Antibody substitutions against a bacterial DUF2442 domain-containing protein

The target, a bacterial DUF2442 domain-containing protein: MYWDVVEARVVDHLEFMVTFADGLTGRVRMLPSHLRGVFEKLQEPAVFSQLSVVDGFVSWPGELDLAPDAMYDEIKQNGVWVLS

The starting antibody Fv: VH: EVQLVQSGAEVKKPGESLKISCKGSGYTFTDHAIGWVRQMPGKGLEWMGMIVPAVDDYYYSEKFKVQVTISADKSISTAYLQWSSLKASDTAMYYCARGMEGGLSGFAYWGQGTLVTVSS VL: DIVMTQTPLSLSVTPGQPASISCRSSQSLYVSDGNNALHWYLQKPGQSPQLLIYEASNRLSGVPDRFSGSGSGTDFTLKISRVEAEDVGVYYCMQYLQITLTFGQGTKVEIK

The heavy chain covers the target from Arg9 to Glu15 and reaches Pro45, while the light chain lies against target Val80 and Val82. Both approach the basic patch formed by target Arg27 and Arg29. Antibody residues are labelled heavy or light and numbered sequentially along each chain.

All structures and outcomes here are computed, and none was measured in a laboratory. Each mutant is compared with its parent, the best design so far.

Q: Light Asp33, in CDR-L1, rests against target Val82. How does light Asp33Trp fare?

A: It scores far below the parent. No reliable pose emerges, so contacts cannot explain the result, though the indole may be too bulky here.

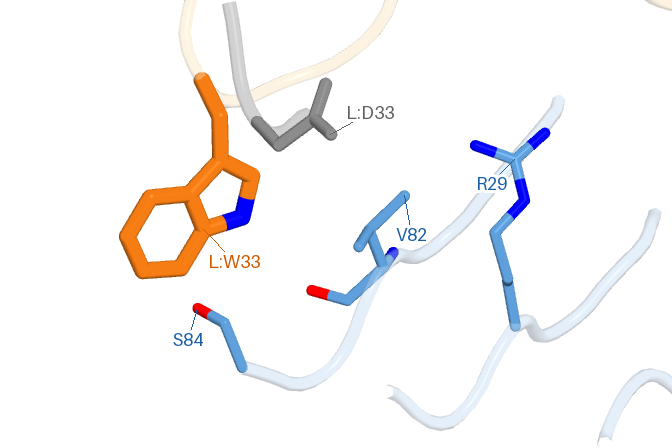
Light Asp33Trp overlaid on the parent's pose near target Arg29, Val82 and Ser84, with the old side chain gray, the new one orange and target residues blue. Only one of the repeated predictions is pictured each time, with dashes for its possible hydrogen bonds; a bond that most other predictions lack is treated as absent in the text.

Q: Heavy Ala54 grazes target Ser49, and light Ala37 has no steady target contact. What does heavy Ala54Val + light Ala37Asp do?

A: The pair is predicted to be beneficial, and this mutant becomes the parent. Heavy Val54 packs against Ser49, and light Asp37 forms salt bridges with target Arg27 and Arg29. Light Ser32 gains a backbone hydrogen bond to target Val80, while heavy Ser105 loses its bonds to target Glu15 and Arg27. Fuller packing and charge pairing could both contribute.

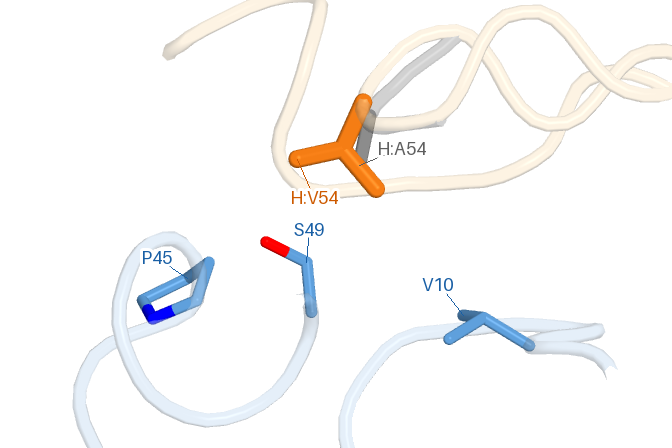
Heavy Ala54Val beside target Val10, Pro45 and Ser49.

Q: Heavy Tyr59, in CDR-H2, lies against target Arg9, Val11 and Met17 and hydrogen-bonds to the Val10 backbone. What follows from heavy Tyr59Met?

A: It is predicted to be neutral, and the parent stays. Methionine keeps the packing with Arg9 and Val11, which may matter more than the contacts it gives up.

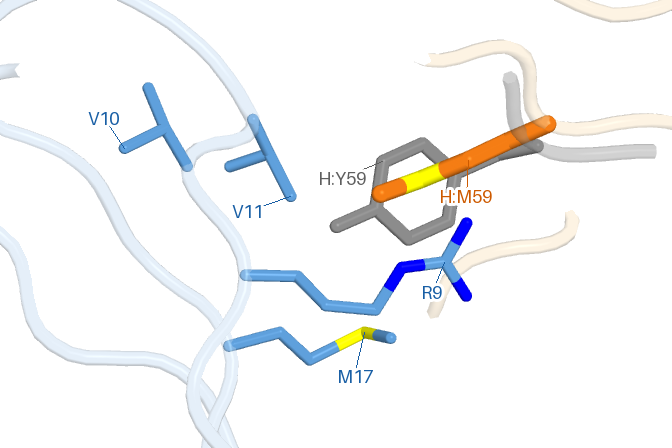
Heavy Tyr59Met with target Arg9, Val10, Val11 and Met17.

Q: Light Leu97, in CDR-L3, touches target Val80, and its backbone hydrogen-bonds to target Arg27. How does light Leu97Tyr compare?

A: It scores above the parent and is carried forward. Tyrosine spreads over target Asn78, Gly79 and Val80 and hydrogen-bonds to the Asn78 and Gly79 backbone. Its longer reach and polar tip probably outweigh the loss of Arg27 contacts here and at light Ile99.

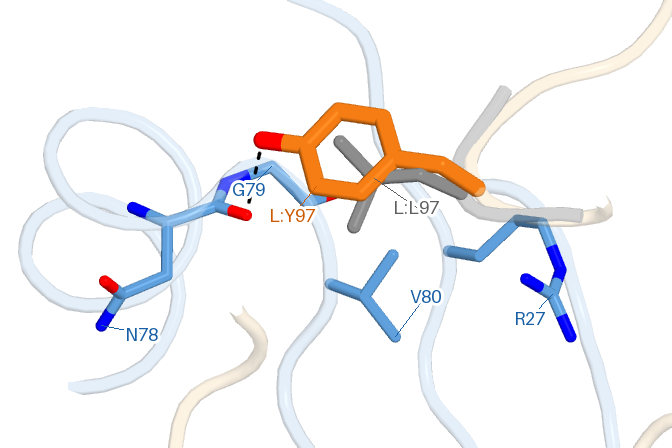
Light Leu97Tyr with target Arg27, Asn78, Gly79 and Val80.

Q: Heavy Leu104, in CDR-H3, only brushes target Glu15, Arg29 and Leu31. What is the effect of heavy Leu104Asn?

A: The substitution is computed to be unfavorable. Asparagine retains just a glancing contact with Arg29, but such faint contacts do little to explain the drop.

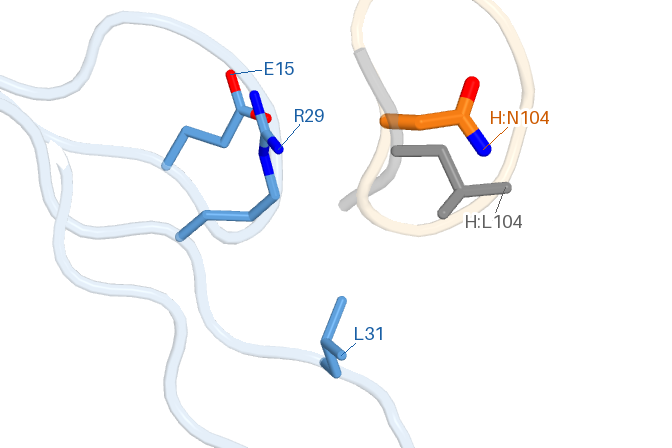
Heavy Leu104Asn near target Glu15, Arg29 and Leu31.

Q: Heavy Gly99, also in CDR-H3, just reaches target Asp12. What happens with heavy Gly99Asp?

A: It is predicted to be strongly deleterious, and the complex cannot be modelled with confidence. A carboxylate here would plausibly be repelled by target Asp12 and Glu15.

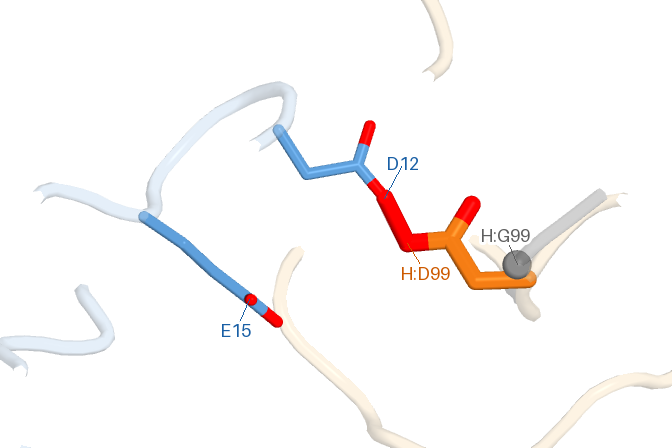
Heavy Gly99Asp beside target Asp12 and Glu15.

Q: The heavy Tyr58 backbone hydrogen-bonds to target Arg9. Light Tyr96 makes a similar bond to target Arg27 and leans against it. How does heavy Tyr58Glu + light Tyr96Trp fare?

A: This mutant scores below the parent. Both backbone bonds disappear, leaving glutamate grazing Arg9 and tryptophan against Arg27. Heavy Val55 leaves target Val10, although heavy Tyr59 gains a hydrogen bond to Arg9. The loops may have shifted, and either substitution could be responsible.

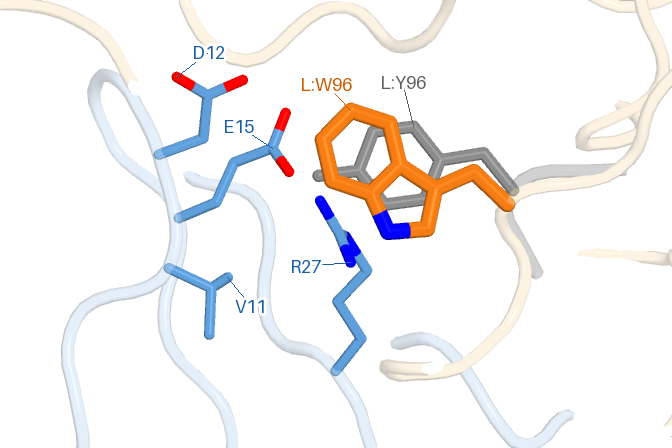
Light Tyr96Trp with target Val11, Asp12, Glu15 and Arg27.

Q: The heavy Gly103 backbone hydrogen-bonds to target Arg29, and light Tyr96 contacts target Arg27 as before. What does heavy Gly103Asn + light Tyr96Arg do?

A: Together they are predicted to be harmful. Heavy Asn103 touches target Leu14 but loses the Arg29 bond, and heavy Tyr59 again bonds to target Arg9. Light Arg96 keeps the backbone bond and forms salt bridges with target Asp12 and Glu15, yet brings its charge close to Arg27. That repulsion, or the loss of glycine's flexibility, may outweigh the gains.

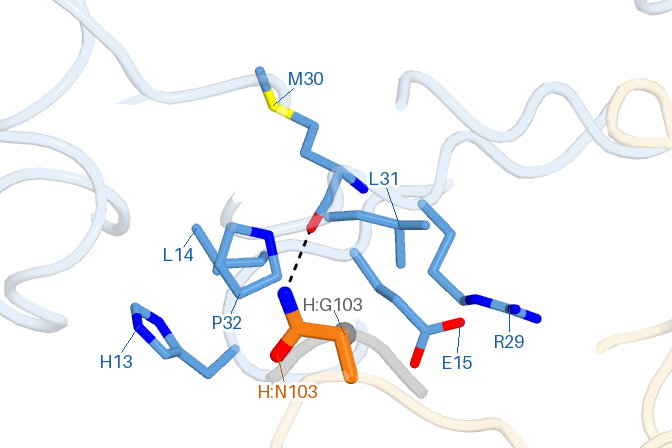
Heavy Gly103Asn among target residues including His13, Leu14, Glu15 and Arg29.

Q: Light Tyr30, in CDR-L1, sits against target Asn78. How does light Tyr30Phe compare?

A: The computed effect is unfavorable. Phenylalanine still touches Asn78, while heavy Val55 loses its contact with target Val10. The hydroxyl seems to matter, but the local contacts do not show why.

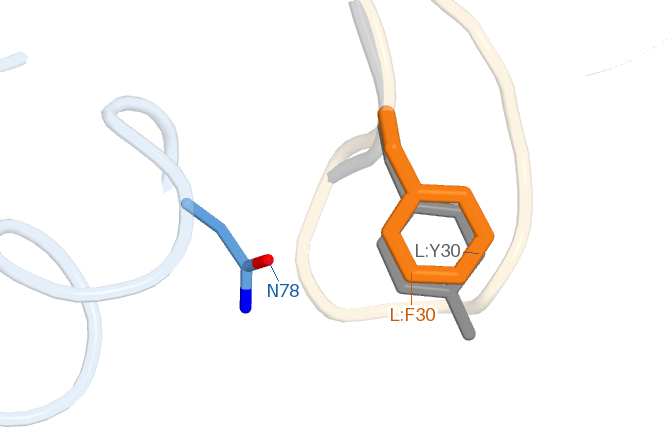
Light Tyr30Phe beside target Asn78.

Q: Heavy Ala33, in CDR-H1, nestles against target Asp12 and hydrogen-bonds to it through the backbone. What follows from heavy Ala33Asp?

A: The mutant scores far below the parent and has no dependable pose. The likely cause is a larger, negative side chain crowded against another aspartate.

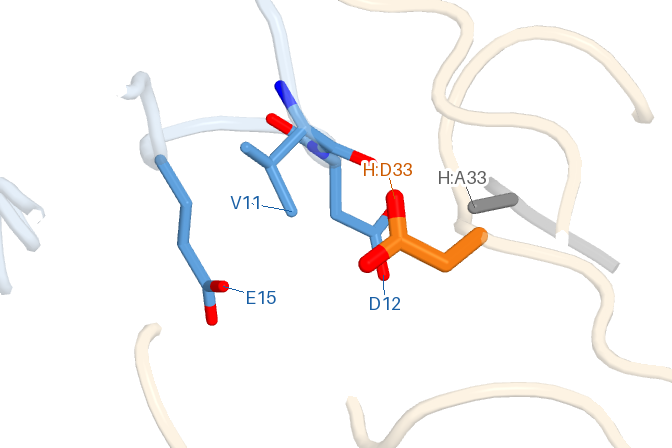
Heavy Ala33Asp overlaid on the parent's pose near target Val11, Asp12 and Glu15.

Q: Light Tyr30 touches target Asn78, and light Asp37 pairs with target Arg27 and Arg29. What is the effect of light Tyr30Arg + light Asp37Thr?

A: The combination is predicted to be very harmful. Neither new residue holds a steady target contact. Hydrogen bonds from heavy Tyr58, Tyr59 and Gly103 also vanish, although heavy Ser105 and light Tyr97 regain bonds to target Glu15 and Arg27, respectively. Losing the salt bridges probably hurts, but replacing light Tyr30 was already costly with phenylalanine, so both substitutions may contribute.

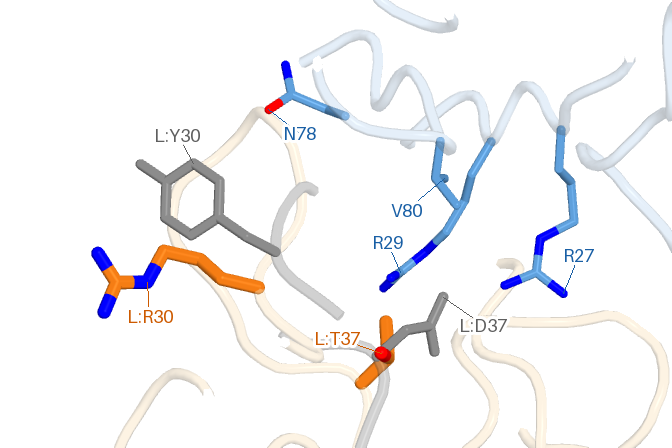
Light Tyr30Arg + light Asp37Thr with target Arg27, Arg29, Asn78 and Val80.

Q: Heavy Gly99 still makes only faint contact with target Asp12. How does heavy Gly99Arg fare?

A: It is computed to be favorable, giving a new parent. Arginine lies against Asp12 and forms salt bridges with it and target Glu15. Light Tyr96 gains a backbone bond to target Arg29, and light Tyr97 and Ile99 gain contacts with target Arg27, while heavy Gly103 and light Glu55 lose their links to Arg29. Pairing with the acids apparently outweighs the nearness of these target arginines, which fits the opposite result with aspartate.

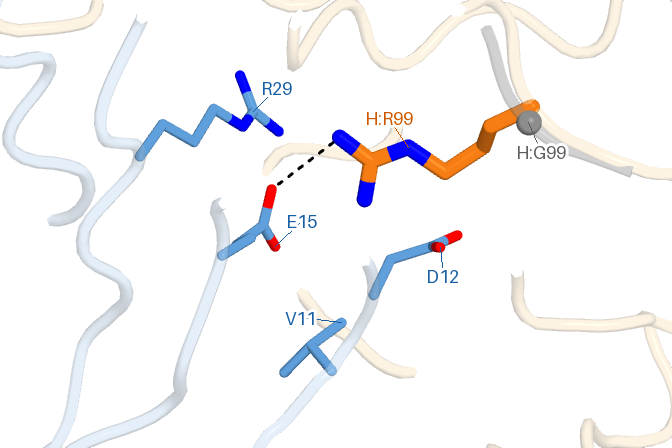
Heavy Gly99Arg with target Val11, Asp12, Glu15 and Arg29.

Q: Light Ser32 touches target Trp81 and hydrogen-bonds to the backbone of Val80 and Val82. Light Gln98 skims target Arg27. What does light Ser32Asn + light Gln98Glu do?

A: The mutant scores about level with the parent and is not kept. Light Asn32 loses the Val80 bond but retains the other contacts and packs against Val82. Light Glu98 bonds to Arg27 through its backbone, without a salt bridge. Gains and losses may simply cancel.

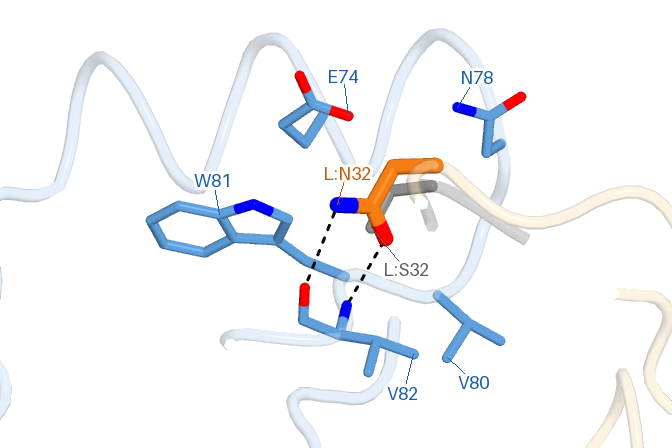
Light Ser32Asn near target Glu74, Asn78, Val80, Trp81 and Val82.

Q: Heavy Tyr59 still covers target Arg9, Val11 and Met17 and bonds to the Val10 backbone. What happens with heavy Tyr59Gly?

A: A strongly deleterious effect is predicted. Glycine makes no lasting target contact, heavy Val52 and Val55 leave Val10, and heavy Arg99 no longer packs against target Asp12. Since methionine was tolerated, this position seems to need bulk more than an aromatic ring.

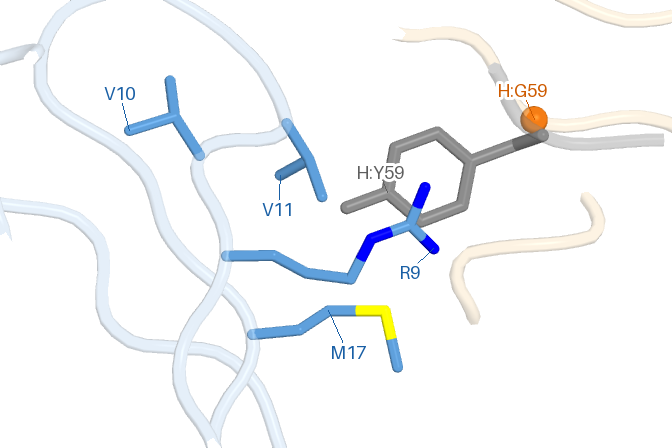
Heavy Tyr59Gly with target Arg9, Val10, Val11 and Met17.

Q: Heavy Tyr58 hydrogen-bonds to target Arg9 through its backbone. How does heavy Tyr58Trp compare?

A: It is predicted to be harmless but no improvement, so the parent stays. The bond persists, presumably because either aromatic side chain allows the same backbone position.

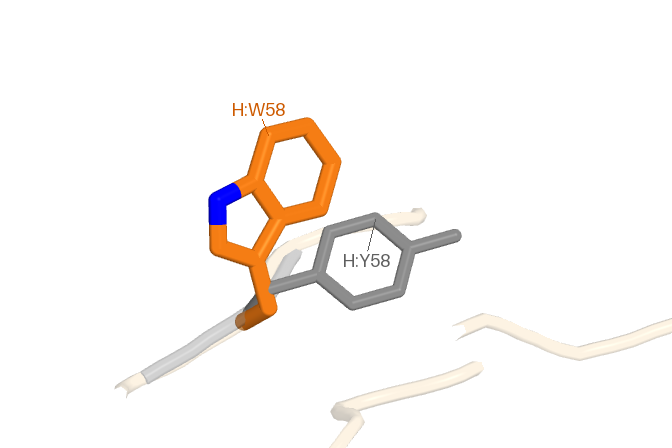
Heavy Tyr58Trp, with no target residue close enough to be drawn.

The best design overall carries heavy Ala54Val + heavy Gly99Arg + light Ala37Asp + light Leu97Tyr. It scores far above the start, and its interface is predicted with moderate confidence.

Its sequence: VH: EVQLVQSGAEVKKPGESLKISCKGSGYTFTDHAIGWVRQMPGKGLEWMGMIVPVVDDYYYSEKFKVQVTISADKSISTAYLQWSSLKASDTAMYYCARRMEGGLSGFAYWGQGTLVTVSS VL: DIVMTQTPLSLSVTPGQPASISCRSSQSLYVSDGNNDLHWYLQKPGQSPQLLIYEASNRLSGVPDRFSGSGSGTDFTLKISRVEAEDVGVYYCMQYYQITLTFGQGTKVEIK

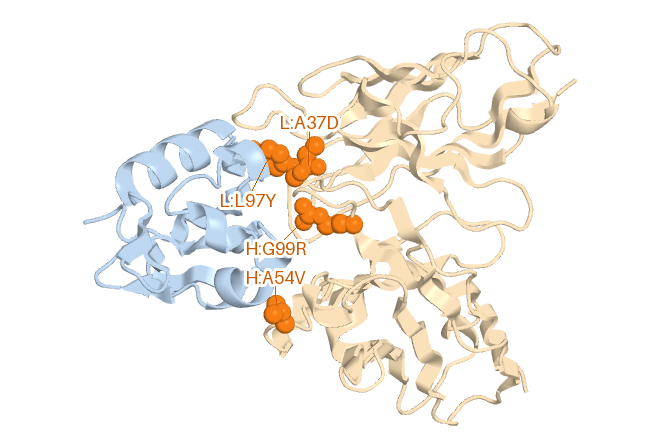
The final complex, with the target pale blue, the antibody pale orange and side chains that differ from the start as orange spheres.

The predictions favor a binder that matches neighboring patches of opposite charge: arginine at heavy 99 for target Asp12 and Glu15, and probably aspartate at light 37 for target Arg29. The latter's benefit appears only together with valine at heavy 54, against target Ser49. On the flanks, they favor a large packing side chain at heavy 59, over target Arg9 and Val11, and tyrosine at light 97, reaching the backbone of target Asn78 and Gly79.

They also favor keeping light Tyr30, heavy Leu104 and a small, uncharged residue at heavy 33. The case for light Tyr96 and heavy Gly103 is less certain, since it rests on paired substitutions. The predictions weigh heavily against acids at heavy 33 or 99, glycine at heavy 59 and tryptophan at light 33.